Side-chain substitutions in a minibinder against a bacterial TfoX N-terminal domain-containing protein

The surface that the binder covers on this TfoX N-terminal domain-containing protein consists of short strands, the loops around them and a basic stretch near the C-terminus. The binder is a 63-residue minibinder with three helices. All structures and binding changes described here are predictions of a computational model, not observations.

The target sequence is: MTPKYKGPSEALAAYDAALMTVIGEEHKGAANPYSSLNGNMFSFLGKEGELALRLGKAEREDFIAAFDSHLAVSYDTVMKEYVAVPDEMLLNQPDETARWLQASYDYAKTLKPKPTKRAKPTK

The starting binder is: GPFSEEEYEEEINKIAEEIVDKLGIKDKKEREYFLSAAIIFLAADPYIDTEKVIKKLEKLKKQ

Structure prediction before any mutation:
């Protein structure tokens, strides 16, 4: 059985609401809900309901400065290119959340589709 | 061929299970934790790079 999300339900609801606004779909995944475009993940919800957004360098720096934020950390690992969204924004500022999620999706549109399979030796 | 979301998700889930099995993680709750970590690490990487994800999980397991 696939592990399930066990964080705050209001964080998940807020994330899905923003996703419906931006891409017209709900999250993927289970324990850590996430979103992707052509295999390139652009946002995810951490186990405690903390939203992380993948942004290009300039917008990433702008976000961190504007909201006194930082790169997201998940499973004790710095998630390169992802900024931590303040919980106050996610839970109480749905328009702001959707605006930055749109920026994240727009960044994902610039990336090449990810290979669907790893390379395997020929028999 | 063209990108297939279903094939991608199937492959990521199978690779995550392979990685957790290779690490010898059998406890149900511990397995859920490391599967979740493996999936996010695989999804975040620009390539499907199992060796890199194994190294990240080995570091996490030592903590």

In the starting complex, binder helix 2 lies against target N32, M41, Y75, T77 and M79, and helix 3 reaches target Y75 and D76. The binder's N-terminal loop, helix 1 and the loop after helix 2 meet the target's C-terminal stretch from K114 to R118. Each design is made from, and compared with, the best one so far, called the template.

The first design combines E32M and F41Y in helix 2 and is expected to reduce affinity. M32 extends the glutamate's contact with target P3 to M1 and T2. F41 rests against target Y75, T77 and M79, whereas the tyrosine hydrogen-bonds to T77 and the backbone of S74 and Y75 but leaves M79. Polar bonds may compensate poorly for that nonpolar contact, although either substitution could be responsible.

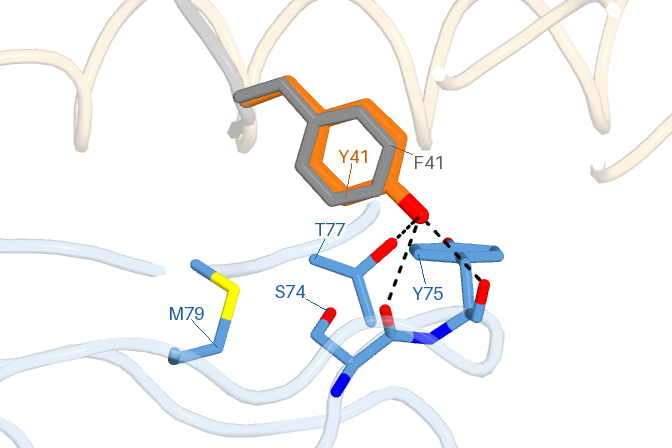
F41Y beside target S74, Y75, T77 and M79, with the old side chain in gray, the new one in orange and target residues in blue. These views use one predicted model apiece and draw its polar contacts as dashes; the description keeps to bonds found in a majority of the models.

I40T, also in helix 2, is expected to lower affinity. The isoleucine contacts target N32, M41 and F44. Threonine forms a hydrogen bond with N32 and touches Y75, but gives up M41 and F44, which suggests that a small polar group fills this hydrophobic site poorly.

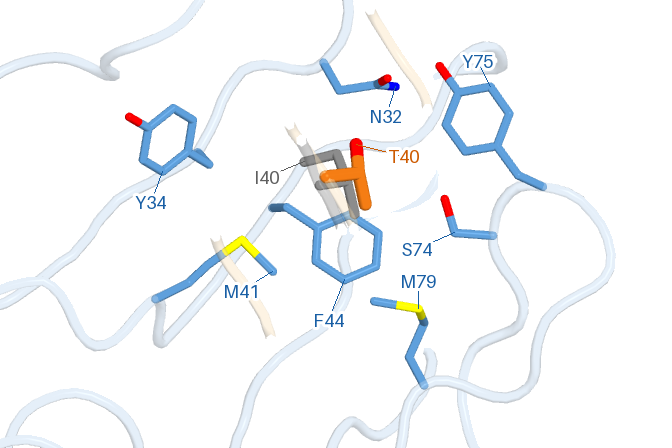
I40T among target N32, M41, F44 and Y75.

With F41P at the neighbouring position, a large reduction in affinity is expected. The model cannot place this binder reliably, so its contacts are unknown. Proline removes the ring that covers target Y75, T77 and M79 and, lacking an amide hydrogen, probably distorts helix 2.

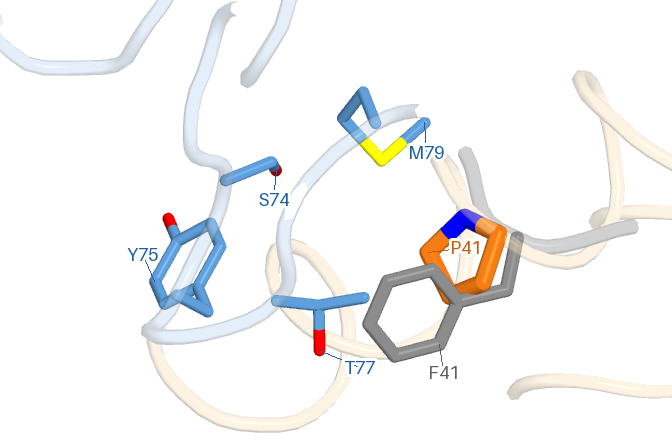
F41P with target S74, Y75, T77 and M79.

Pairing E7K and I15V in helix 1 should leave affinity essentially unchanged. Neither residue at position 7 touches the target consistently, and the shorter valine loses the contact of I15 with target R118. That contact appears dispensable here, and the starting sequence remains the template.

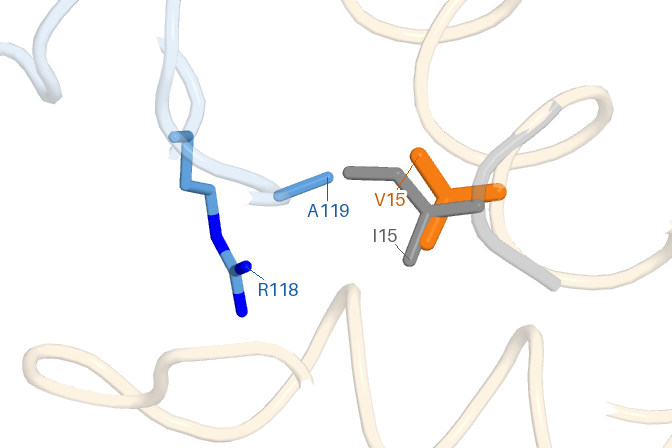
I15V near target R118 and A119.

Y33F in helix 2 is expected to enhance affinity. Both rings lie against target Y75, and the backbone hydrogen bond from binder A43 to target K114 is lost, so the contacts do not explain the gain. Possibly a ring without a hydroxyl is cheaper to shield from water. This design becomes the template.

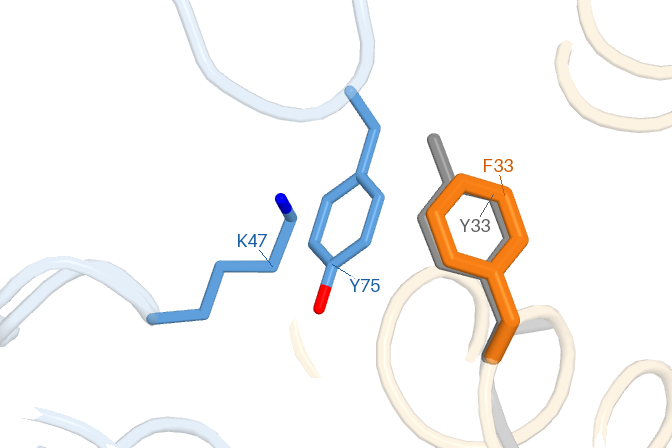
Y33F near target K47 and Y75.

The next design introduces A43R in helix 2 and Y47Q in the following loop, and is expected to enhance affinity. Alanine touches only target M41, while arginine also stretches along Y34 and restores the backbone bond to K114. Its long aliphatic stem suits an aromatic neighbour. Q47, like the tyrosine, only grazes target K114, and it also approaches A119. Binder E9 gains a hydrogen bond to target Y34, while binder E5 loses those to the backbone of target N38 and G39. This comparison cannot divide the credit, and both substitutions enter the template.

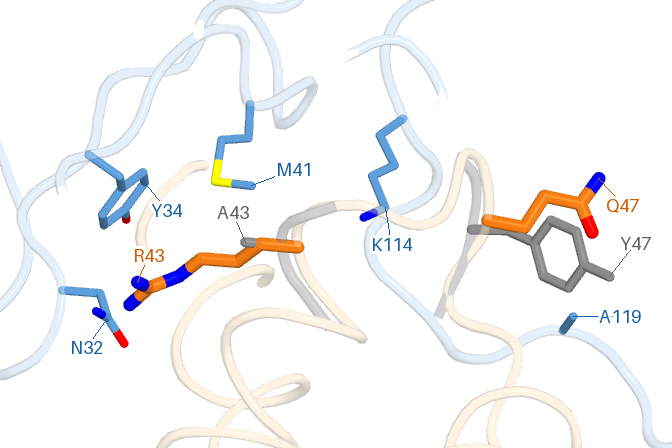
A43R and Y47Q with target N32, Y34, M41, K114 and A119.

For E5D in helix 1 together with L42H in helix 2, the expectation is reduced affinity. D5 keeps the salt bridge to target K28, but H42 loses the leucine's backbone bond to target K114 and merely brushes R118. The binder shifts, drawing its F3 away from target N38 and G39. A shorter acid or a polar ring replacing leucine could each upset the fit.

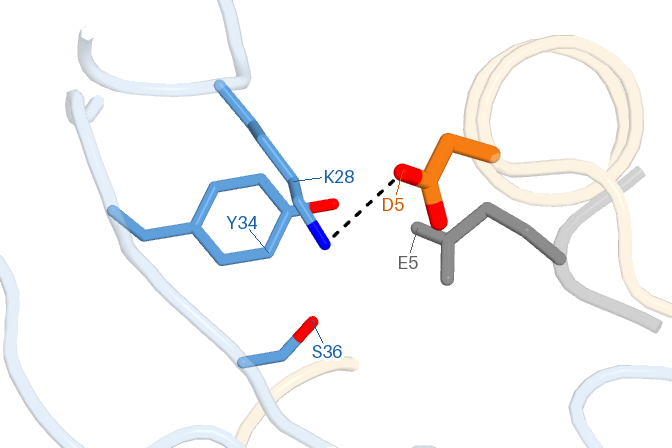
E5D with target K28, Y34 and S36.

F3Y alone, in the N-terminal loop, is expected to make little difference to affinity. Phenylalanine contacts target N38, G39 and T116. Tyrosine keeps these, reaches P113 and K114, and hydrogen-bonds to the backbone of N38 and K114. The new bonds may only repay the cost of taking the hydroxyl out of water, and the template is unchanged.

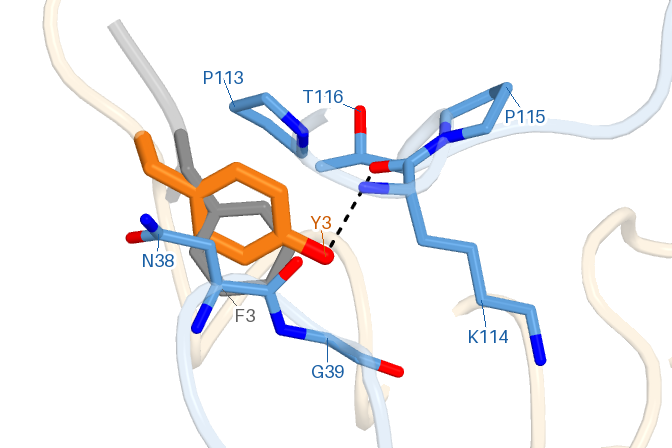
F3Y with target N38, G39 and P113 to T116.

Combining F3Y with S36A in helix 2 leaves the expected affinity about where it is. Y3 again reaches target P113 and K114. S36 has only marginal contacts, including target N32 and Y75, and the alanine bonds to N32 through its backbone. The serine hydroxyl seems to contribute little, and the pair is not retained.

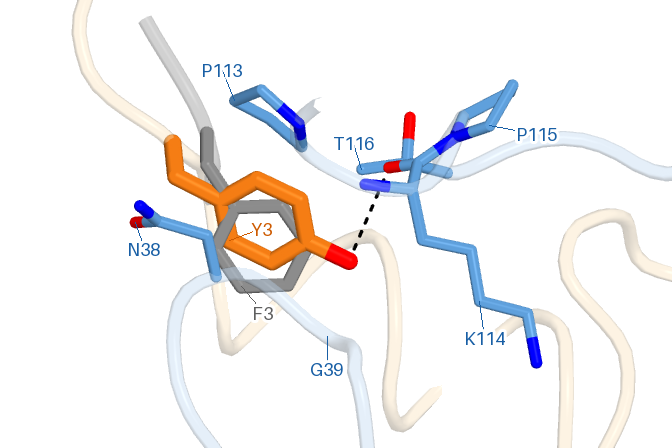
F3Y beside target N38, G39, P113 and K114.

F3Y with K56I in helix 3 is expected to reduce affinity. Here Y3 makes only the contacts that phenylalanine does. I56 settles against target T77, which the lysine scarcely reaches, but binder L60 leaves target D76 and binder I48 loses its backbone bond to target A119. Since F3Y alone is neutral, K56I is the likelier cause, perhaps through a repositioning of helix 3.

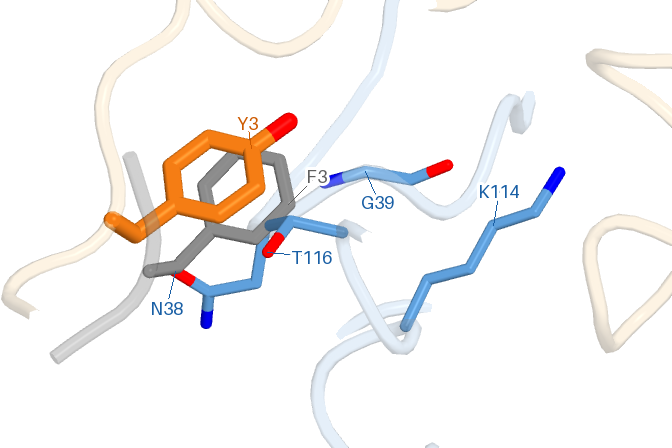
F3Y with target N38, G39, K114 and T116.

A fall in affinity is expected when E9W in helix 1 accompanies E32Y in helix 2. The glutamate at position 9 hydrogen-bonds to target Y34, which tryptophan hardly meets. Y32 extends from target P3 to K4 and K6 and bonds to the K4 backbone. Contacts with a possibly mobile terminus may be worth less than the Y34 bond, though the two effects are not separated.

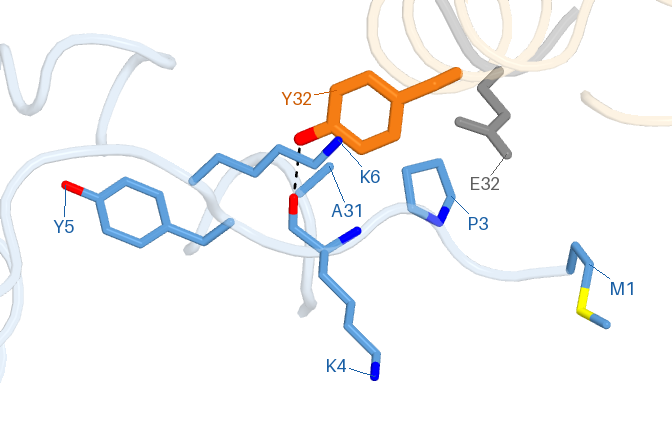
E32Y beside target P3, K4 and K6.

When F3Y is joined by P46E, in the loop after helix 2, no appreciable change in affinity is expected. Y3 covers target N38, G39 and T116 as phenylalanine does. P46 lies at the fringe of target K114 and P115, whereas the glutamate comes close to target E81. Any repulsion between these acids seems mild or offset, and the template stands.

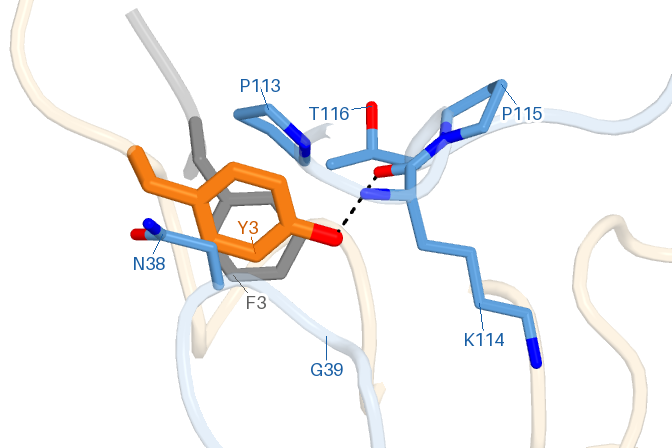
F3Y near target N38, G39 and T116.

E32D and A44Q, both in helix 2, are expected to reduce affinity sharply. The shorter aspartate loses target P3. A44 makes light contact with target M41, M79, Y82 and K114, while glutamine presses against M79. Binder Y8 also loses its bond to the target G39 backbone, and binder I48 leaves target T116. A larger polar group may crowd this site, but aspartate, which favors helices less than glutamate, could share the blame.

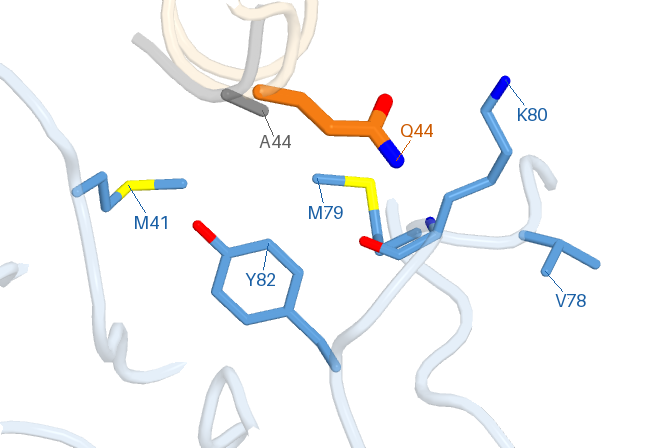
A44Q among target M41, M79 and Y82.

Affinity is expected to hold roughly steady with E7G in helix 1 and I48V in the loop after helix 2. Glycine gives up the hydrogen bond that E7 makes to target T116 in this template. I48 lies along target T116 to R118 and has a backbone bond to A119, whereas valine contacts K114 instead. The target's C-terminal stretch may be flexible enough to accept either arrangement. Neither substitution is kept.

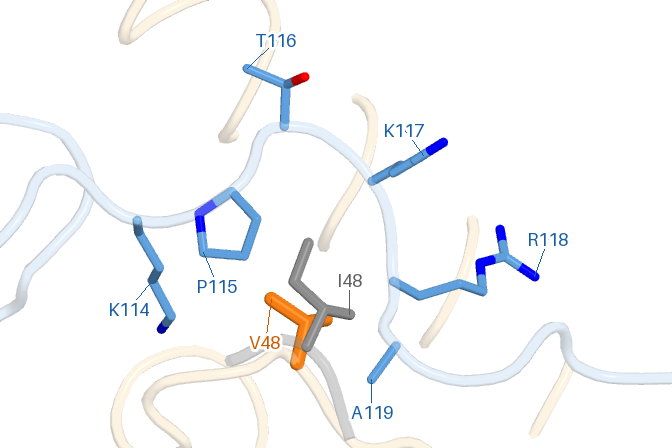
I48V beside target K114 to A119.

F3A in the N-terminal loop, paired with L60Y in helix 3, is expected to reduce affinity substantially. Alanine loses target N38 and G39 and is left skimming T116. Y60 keeps the leucine's contacts with target Y75 and D76 and adds hydrogen bonds to both, yet binder E11 and E18 lose their salt bridges to target R118. Removing the ring at position 3 plausibly loosens this end of the interface, although a cost from the bulkier Y60 cannot be excluded.

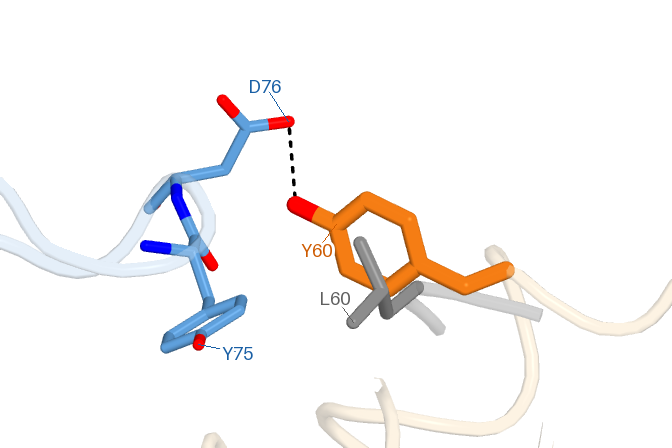
L60Y with target Y75 and D76, the old binder being laid onto the new pose.

F3Y together with Y8V in helix 1 is expected to enhance affinity. Y8 touches target G39, K114 and T116 and hydrogen-bonds to G39 and K114, while valine retains only T116. Y3 bonds to the backbone of target N38 and K114, and binder E5 recovers its bonds to the backbone of target N38 and G39. Because F3Y alone is neutral, the gain points to Y8V, at least in the presence of Y3. The smaller residue may let its neighbours settle closer to the target. Both substitutions are carried into the template.

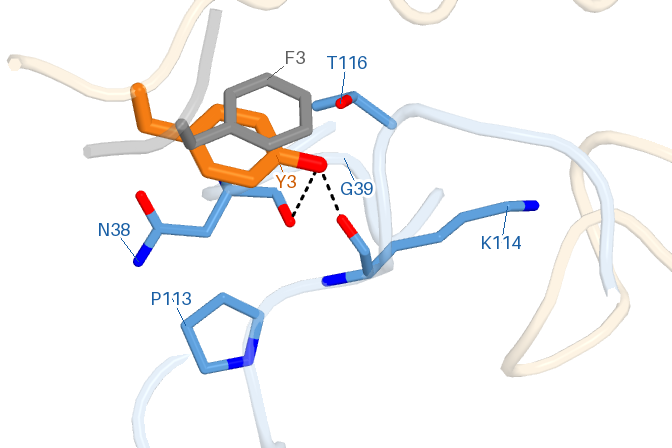
F3Y against target N38, G39, P113, K114 and T116.

Q47Y, which restores the original loop residue, is expected to cause a large drop in affinity. In this template, glutamine lies against target P115 and A119. Tyrosine trades A119 for K114, and binder Y3 loses its bond to the target K114 backbone. The bulky ring may disturb how the C-terminal stretch lies across the binder. This single substitution supports a role for Q47 itself, and the template keeps it.

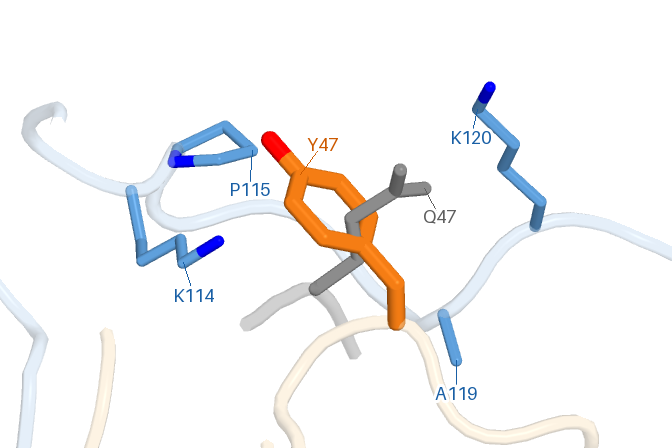
Q47Y with target K114, P115, A119 and K120.

The best design overall carries F3Y, Y8V, Y33F, A43R and Y47Q. Its modelled interface is a confident prediction, and its affinity is expected to be greatly enhanced over the start.

Its sequence is: GPYSEEEVEEEINKIAEEIVDKLGIKDKKEREFFLSAAIIFLRADPQIDTEKVIKKLEKLKKQ

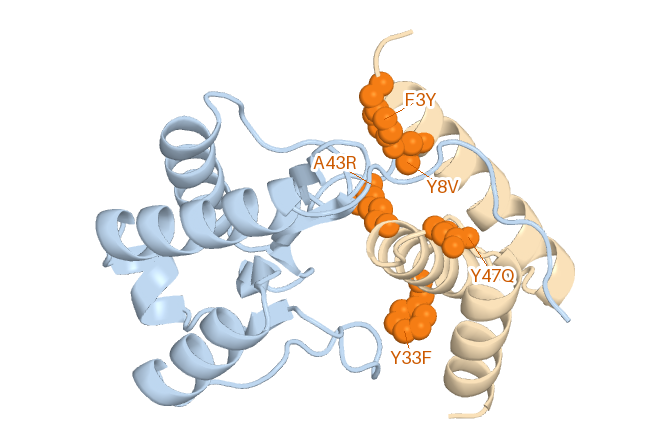
The whole final complex, with the target in pale blue, the binder in pale orange and the side chains that differ from the start as orange spheres.

The predictions favor a hydrophobic face on binder helix 2, with F33 against target Y75, I40 near target M41 and M79, and F41 over target T77 and M79. Along the target's C-terminal stretch, they favor an aromatic ring at binder position 3, a compact residue at position 8 alongside Y3, and glutamine over tyrosine at position 47. Backbone bonds from binder L42, R43 and D45 hold target K114. The favored design also places R43 and E9 at target Y34, E5 at target K28, and E11 and E18 at target R118, although these binder residues are not tested singly. Binder positions 7, 15, 36, 46 and 48 appear to tolerate the changes tried.

The clearest things to avoid, according to the predictions, are threonine at binder position 40, proline at 41 and tyrosine at 47. Evidence from paired substitutions also argues, less firmly, against shrinking position 3, enlarging position 44, and replacing L42 with histidine or K56 with isoleucine. Added hydrogen bonds alone are a poor guide to predicted affinity on this surface, especially when they come at the expense of nonpolar contact.